The target was the UPF0146 protein Msm_0894 from Methanobrevibacter, possibly a single domain of it.

Target sequence: MWDDFAEFILTQATENPTRIVEIAVGKFDGVYQYLKRNENIEIIKTDILPNDDEVIKDDITNPNLELYENADIIYSIRPPSELQPHIERLSRKVDGTFIIKPLCNEDLNISSHKVKLKNYKKASFYIL

Starting nanobody, numbered sequentially along the chain: EVQLVESGGGLVQAGGSLRLFCAASGFTFSPLFMAWLRQAPGKRREWVALIHDDGSTDYADSVKDRFTISRDNAKNTVSLQMNSLKPEDTAIYFCARLERDGRLLWGQGTQVTVSS

Modelled complex:
Amino acid sequence: MWDDFAEFILTQATENPTRIVEIAVGKFDGVYQYLKRNENIEIIKTDILPNDDEVIKDDITNPNLELYENADIIYSIRPPSELQPHIERLSRKVDGTFIIKPLCNEDLNISSHKVKLKNYKKASFYIL
Amino acid sequence: EVQLVESGGGLVQAGGSLRLFCAASGFTFSPLFMAWLRQAPGKRREWVALIHDDGSTDYADSVKDRFTISRDNAKNTVSLQMNSLKPEDTAIYFCARLERDGRLLWGQGTQVTVSS
Repeated sequence: MWDDFAEFILTQATENPTRIVEIAVGKFDGVYQYLKRNENIEIIKTDILPNDDEVIKDDITNPNLELYENADIIYSIRPPSELQPHIERLSRKVDGTFIIKPLCNEDLNISSHKVKLKNYKKASFYIL
Repeated sequence: EVQLVESGGGLVQAGGSLRLFCAASGFTFSPLFMAWLRQAPGKRREWVALIHDDGSTDYADSVKDRFTISRDNAKNTVSLQMNSLKPEDTAIYFCARLERDGRLLWGQGTQVTVSS
């Protein structure tokens, strides 16, 4: 499932370099580590409460747009429901592809008419 | 080291067909997927067609039903049959390959030019 999700992201990694941001980082970093194997991928992680030196502090409810303006792909894994509308709002301000992998059986807390459910092998997620 | 080499590009009239080939050298395992991407002048690179290790395929909407991706595992090649070509298909076409260790590799590209 997680390798499939990362593999899907790589099908979207068309630029050299491809710039990726992971938002609302939890303890699980398997997708980040998979993507980071590629020298042509520049990836950063952001969270309001960083838990290690690699995570850049940023509050997605009032984001520093400089972190996201040049990103090709922005993704979030299991973002809390209260953050999901703010992620959607950011998706309207920057050009990157936004991908949300929610908690299983969770409805997205997003009112956008353009949200698309995608299945890729064993992974299911939304593209905004 | 692994290299991807595209061939089969060229000039063709609108409505015509071309077949692109991509050969890989210097590896021992089937890839997780192989793909074709393209970059038109002044535009960002975009994916065109993808074929997975289970044989399933995916296509960009703009080429669906006109282009067919296929692979030959014995020869370690992937090809793209392009039919009903349009001037909008003019681009440099790149082969890409995702290795089982998660590394995404690209070739140097082959030019396709579709004249009216």

All structures and binding outcomes described here were predicted by computer, and none was measured.

## Trial 1: positions 33 and 103

The nanobody received two swaps, p.Phe33Met in CDR1 and p.Arg103Ser in CDR3. Predicted binding strength seemed far lower than for the template, meaning the best design so far, which was still the starting one. The binder's Phe33 had rested against the target's helical residues Glu7 and Thr11, while its Arg103 only grazed the target's Arg37 and Asn38. The variant could not be placed reliably on the target. Trading a flat ring for a flexible chain may have loosened the fit, but the two swaps could not be judged separately.

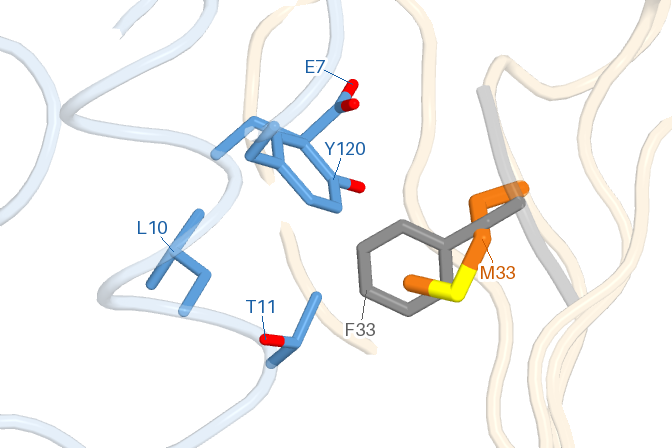
The p.Phe33Met swap beside target Glu7, Leu10, Thr11 and Tyr120, with the old side chain gray, the new one orange and target residues blue. Dashes in these pictures mark polar contacts in a single prediction; some don't hold up in repeat predictions, and the text doesn't count them.

## Trial 2: position 102

With p.Gly102Ser in CDR3, predicted binding came out weaker than for the template. The binder's Gly102 had made a backbone hydrogen bond to the target's Asn38. Serine kept it, leaned on target Tyr34 and hydrogen-bonded to target Arg37, but the neighboring binder residue Asp101 lost its own backbone bond to Arg37. Local gains may therefore have come at a cost to the rest of the loop.

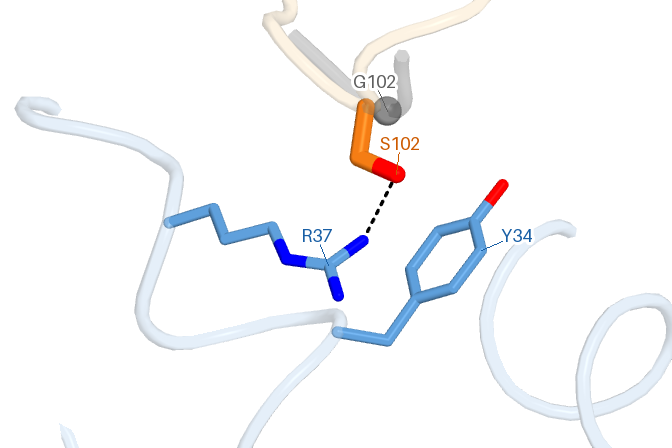
The p.Gly102Ser swap with target Tyr34 and Arg37.

## Trial 3: position 102

Modelled engagement of the target by the p.Gly102Arg variant persisted about unchanged, and the template was retained. Arginine preserved glycine's backbone bond to target Asn38, lay against target Tyr34 and Arg37, and reached a salt bridge with target Asp3. There was evidently room for a long side chain. Its new contacts perhaps only repaid the cost of giving up glycine's backbone freedom.

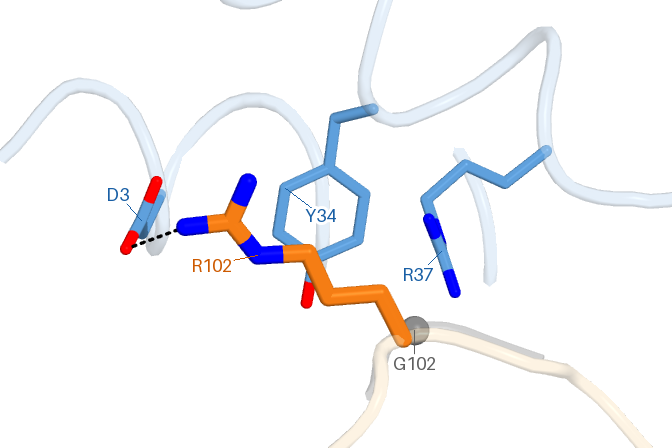
The p.Gly102Arg swap with target Asp3, Tyr34 and Arg37.

## Trial 4: position 102

In predicted binding, p.Gly102Asn against the template ended with a large advantage to the template. Glycine's bond to target Asn38 had no counterpart to inspect, because the variant found no dependable binding position. Size alone was an unlikely cause, since the larger arginine had been tolerated. Asparagine may have disturbed the loop while being too short for arginine's compensating contacts.

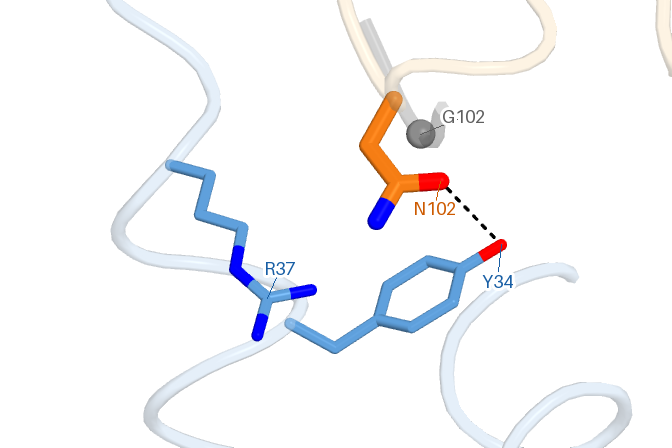
The p.Gly102Asn swap with target Tyr34 and Arg37.

## Trial 5: position 103

Once p.Arg103Asp was introduced, the nanobody became a weaker predicted binder, with an uncertain position on the target. The binder's Arg103 had only brushed the target's Arg37 and Asn38. A negative charge near Arg37 might have looked attractive, but charge pairing also needs suitable geometry. The slight original contacts did not explain the decline.

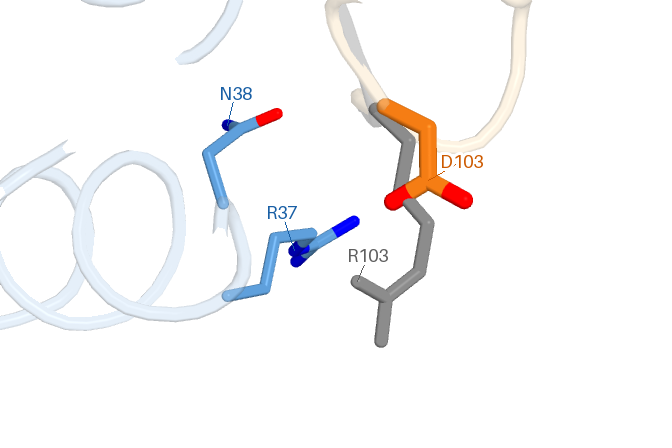
The p.Arg103Asp swap with target Arg37 and Asn38.

## Trial 6: positions 102 and 104

For the variant carrying p.Gly102Asp and p.Leu104Arg, computed binding strength seemed far lower than for the template. Both CDR3 residues had hydrogen-bonded to target Asn38 through their backbones, and no trustworthy complex emerged after the change. Backbone bonds depend on loop shape, which two new charges could have altered, although neither swap was tested alone.

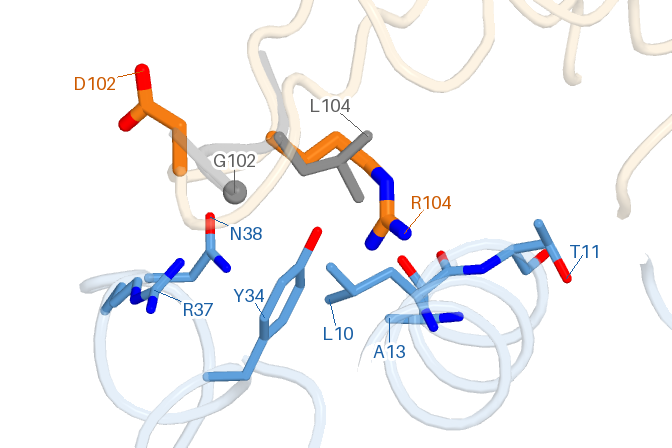
The p.Gly102Asp and p.Leu104Arg variant laid onto the template's pose, near target Leu10, Thr11, Ala13, Tyr34, Arg37 and Asn38.

## Trial 7: position 33

With p.Phe33Asn, predicted binding came out far weaker than for the template, and the binder's placement was unresolved. This time the loss could be assigned to position 33. Phenylalanine had offered a broad nonpolar face to the target's Glu7 and Thr11, both of which carry nonpolar carbons alongside their polar groups. A small amide probably covered that helix surface poorly.

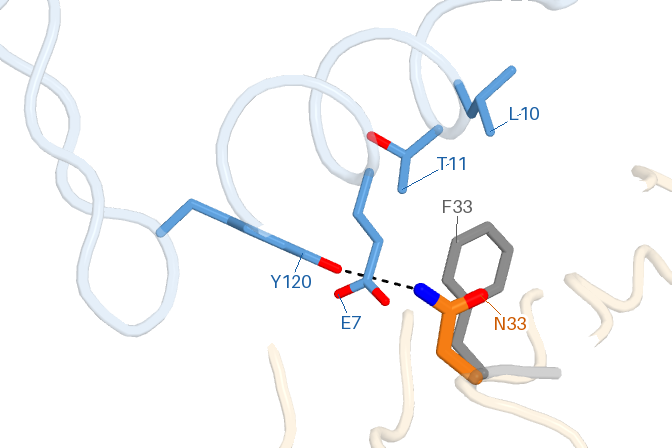
The p.Phe33Asn swap with target Glu7, Leu10, Thr11 and Tyr120.

## Trial 8: positions 101 and 103

Predicted engagement of the target by the variant with p.Asp101Asn and p.Arg103Ile intensified, and this design became the template. The binder's Asn101 kept the backbone bond that aspartate had made to target Arg37. Its Ile103 packed against Arg37, which the old arginine had scarcely reached. Elsewhere, binder His52 stopped packing against target Lys121.

Isoleucine plausibly suited the hydrocarbon stem of Arg37 and removed a like charge from its vicinity. Both CDR3 swaps were carried forward, and their separate contributions remained unknown.

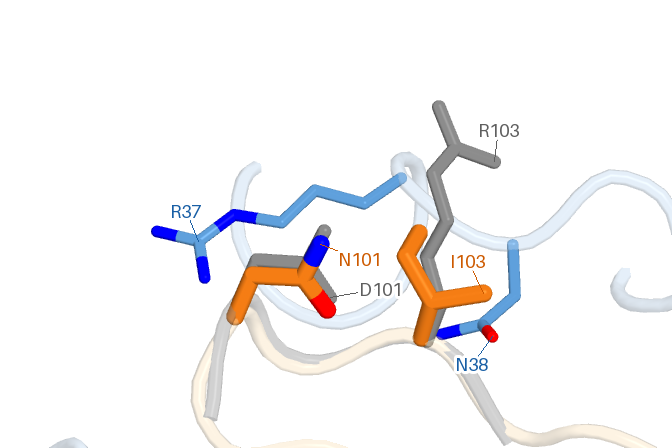
The p.Asp101Asn and p.Arg103Ile swaps with target Arg37 and Asn38.

## Trial 9: position 103

Comparing p.Ile103Pro with the new template gave the template a large advantage in predicted binding. Isoleucine had lain against target Arg37, whereas the proline variant had no reliable pose. Proline is also nonpolar, but it restricts the backbone and lacks an amide hydrogen. That may have been disruptive between binder Gly102 and Leu104, whose backbones both bonded to target Asn38.

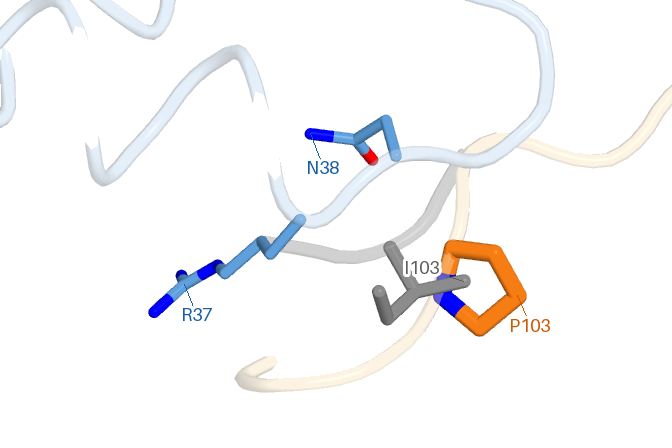
The p.Ile103Pro swap with target Arg37 and Asn38.

## Trial 10: positions 53 and 98

Once p.Asp53Asn in CDR2 and p.Leu98Ile in CDR3 were introduced, the nanobody became a much weaker predicted binder and could not be positioned with confidence. The binder's Asp53 had formed a salt bridge with Lys121 in a target loop, and its Leu98 had sat against target Glu7 and Leu10. Both swaps looked conservative, yet asparagine removed the charge and isoleucine moved the side chain's branch closer to the backbone. Either could have been responsible.

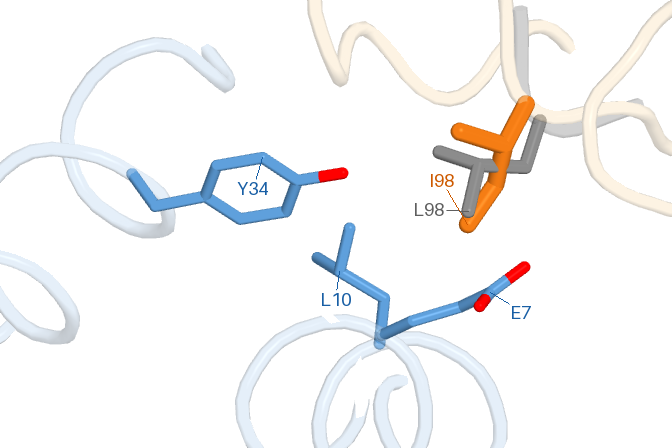
The p.Leu98Ile swap with target Glu7, Leu10 and Tyr34.

## Trial 11: positions 32 and 33

Predicted binding strength for the variant with p.Leu32Tyr and p.Phe33Tyr seemed far lower than for the template. Both CDR1 residues had touched target Glu7, with Phe33 also covering target Thr11. The variant yielded no convincing arrangement with the target. Extra bulk at 32 or a hydroxyl at 33 may have been hard to accommodate against the helix.

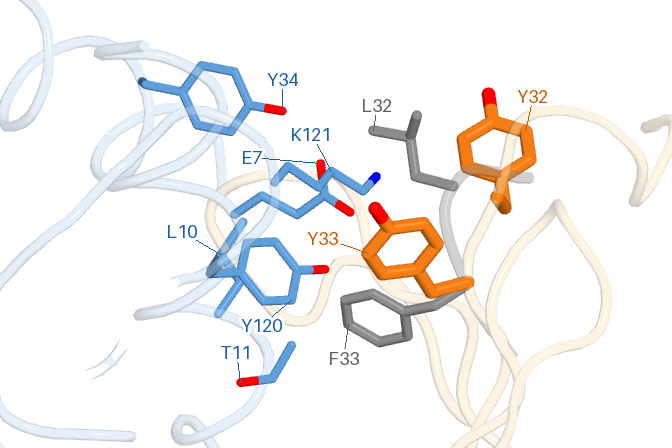
The p.Leu32Tyr and p.Phe33Tyr variant laid onto the template's pose, near target Glu7, Leu10, Thr11, Tyr34, Tyr120 and Lys121.

## Trial 12: positions 53 and 98

With p.Asp53Gly and p.Leu98Phe, modelled binding came out far weaker than for the template, again without a dependable pose. Glycine could not supply the salt bridge to target Lys121, and phenylalanine put a rigid ring where leucine had fitted against target Glu7 and Leu10. As in trial 10, the result suggested that at least one of the original residues mattered, without showing which.

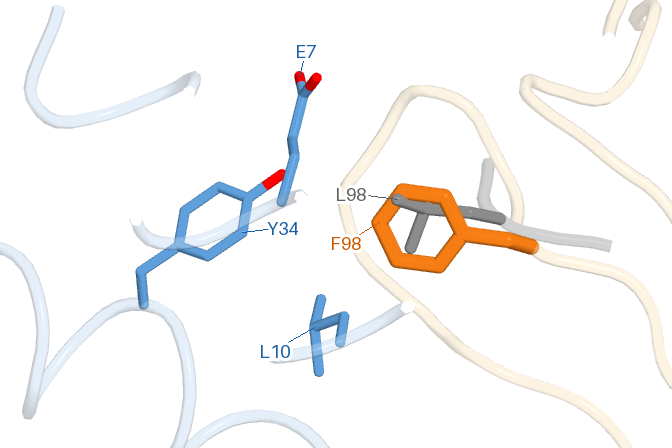
The p.Leu98Phe swap with target Glu7, Leu10 and Tyr34.

## Trial 13: position 52

Computed engagement of the target by the p.His52Leu variant intensified, and this CDR2 swap joined the template. Histidine had both packed against and hydrogen-bonded to Tyr120, on a target strand. Leucine kept only the packing, but contacts appeared elsewhere: binder Phe33 reached target Leu10, binder Asp58 formed a salt bridge with target Lys118, and binder Trp106 met target Glu15.

The hydrogen bond was thus dispensable. A nonpolar side chain of leucine's shape may have fitted the tyrosine ring better and let the wider interface settle.

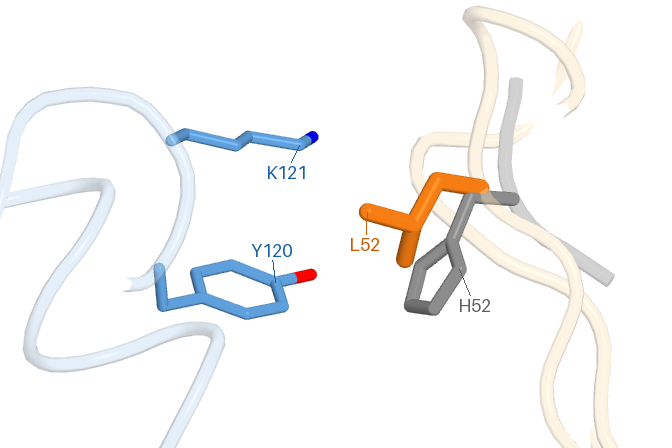
The p.His52Leu swap with target Tyr120 and Lys121.

## Trial 14: positions 32 and 102

Setting the variant with p.Leu32Pro and p.Gly102Leu against the template gave the predicted binding advantage to the template. The binder's Pro32 retained leucine's packing on target Glu7 and its backbone bond to target Lys121. Its Leu102 kept the backbone bond to target Asn38 and added contact with target Tyr34. However, the salt bridge from binder Asp58 to target Lys118 disappeared, which hinted at a shift in the interface that could not be traced to either swap alone.

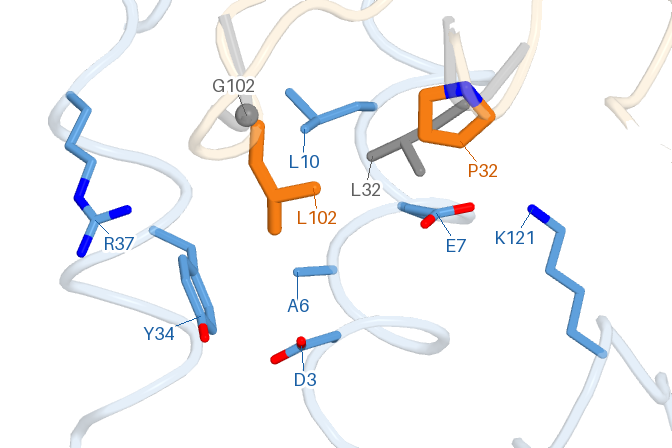
The p.Leu32Pro and p.Gly102Leu swaps with target residues including Glu7, Tyr34, Arg37 and Lys121.

## Trial 15: positions 30 and 33

Once p.Ser30Ile and p.Phe33Tyr were introduced in CDR1, the nanobody became a far weaker predicted binder whose placement was unclear. The binder's Ser30 had made no consistent contact, whereas its Phe33 had packed against target Leu10 and Thr11. Tyrosine at 33 had also featured in trial 11, so a poorly accommodated hydroxyl was a reasonable suspect. Both trials, though, included another swap.

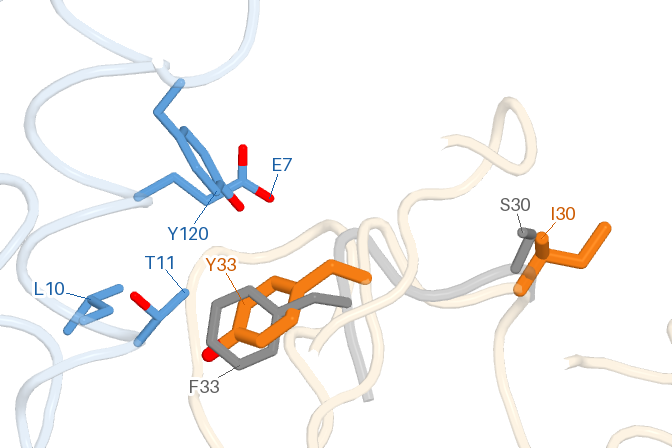
The p.Ser30Ile and p.Phe33Tyr swaps with target Glu7, Leu10, Thr11 and Tyr120.

## Trial 16: positions 52 and 104

For the variant with p.Leu52Phe and p.Leu104Met, predicted binding strength seemed far lower than for the template. The binder's Phe52 still lay against target Tyr120. Its Met104 kept the backbone bond to target Asn38 and added packing against Asn38 and Leu10. Farther away, binder Asp58 lost its salt bridge to target Lys118, and binder Trp106 lost contact with target Glu15 and Asn16. One or both new side chains may have nudged the binder away from these partners.

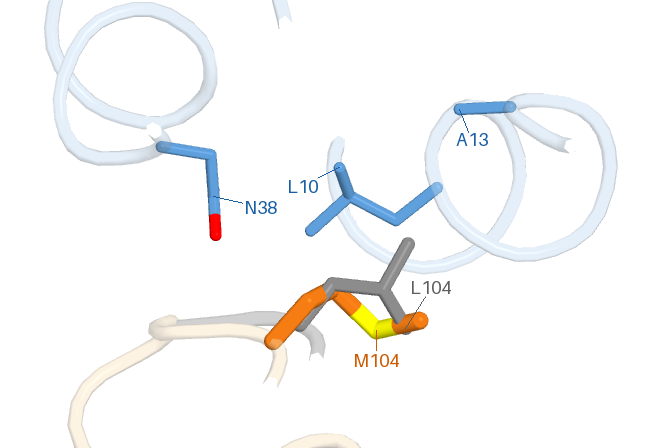
The p.Leu104Met swap with target Leu10, Ala13 and Asn38.

## The resulting design and what the target favored

The best design overall came from trial 13 and carried p.His52Leu, p.Asp101Asn and p.Arg103Ile. It was predicted to bind far better than the starting nanobody, with moderate confidence in the modelled interface.

Final sequence: EVQLVESGGGLVQAGGSLRLFCAASGFTFSPLFMAWLRQAPGKRREWVALILDDGSTDYADSVKDRFTISRDNAKNTVSLQMNSLKPEDTAIYFCARLERNGILLWGQGTQVTVSS

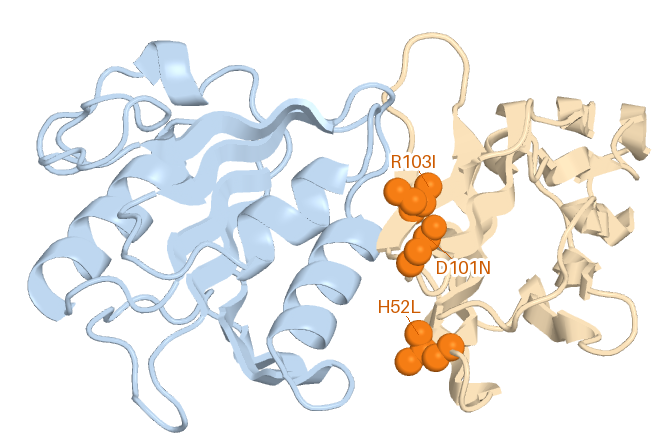
The whole final complex, with the target pale blue, the binder pale orange and side chains that differ from the start shown as orange spheres.

The predictions favored nonpolar side chains against the target's Glu7, Leu10 and Thr11, supplied by binder Leu32, Phe33, Leu50 and Leu98. Every variant that replaced Phe33 fared far worse. Against target Tyr120, they preferred leucine to histidine at binder position 52, flanked by acidic Asp53 and Asp58 pairing with target Lys121 and Lys118.

At target Arg37 and Asn38, they favored a CDR3 able to hydrogen-bond through the backbones of 101, 102 and 104, with Asn101 and a nonpolar Ile103 together. Glycine sufficed at 102, and only arginine matched it. The binder's framework residues Leu37, Arg44, Arg45 and Trp106 held the target loop from Thr14 to Asn16, with Arg44 forming salt bridges to target Glu15 and Asp72, though none of these was varied.

The predictions argued against asparagine at 33, serine or asparagine at 102, aspartate or proline at 103, and changing Asp53 and Leu98 together. They also cautioned against swaps that added a local contact while costing established ones elsewhere in the interface.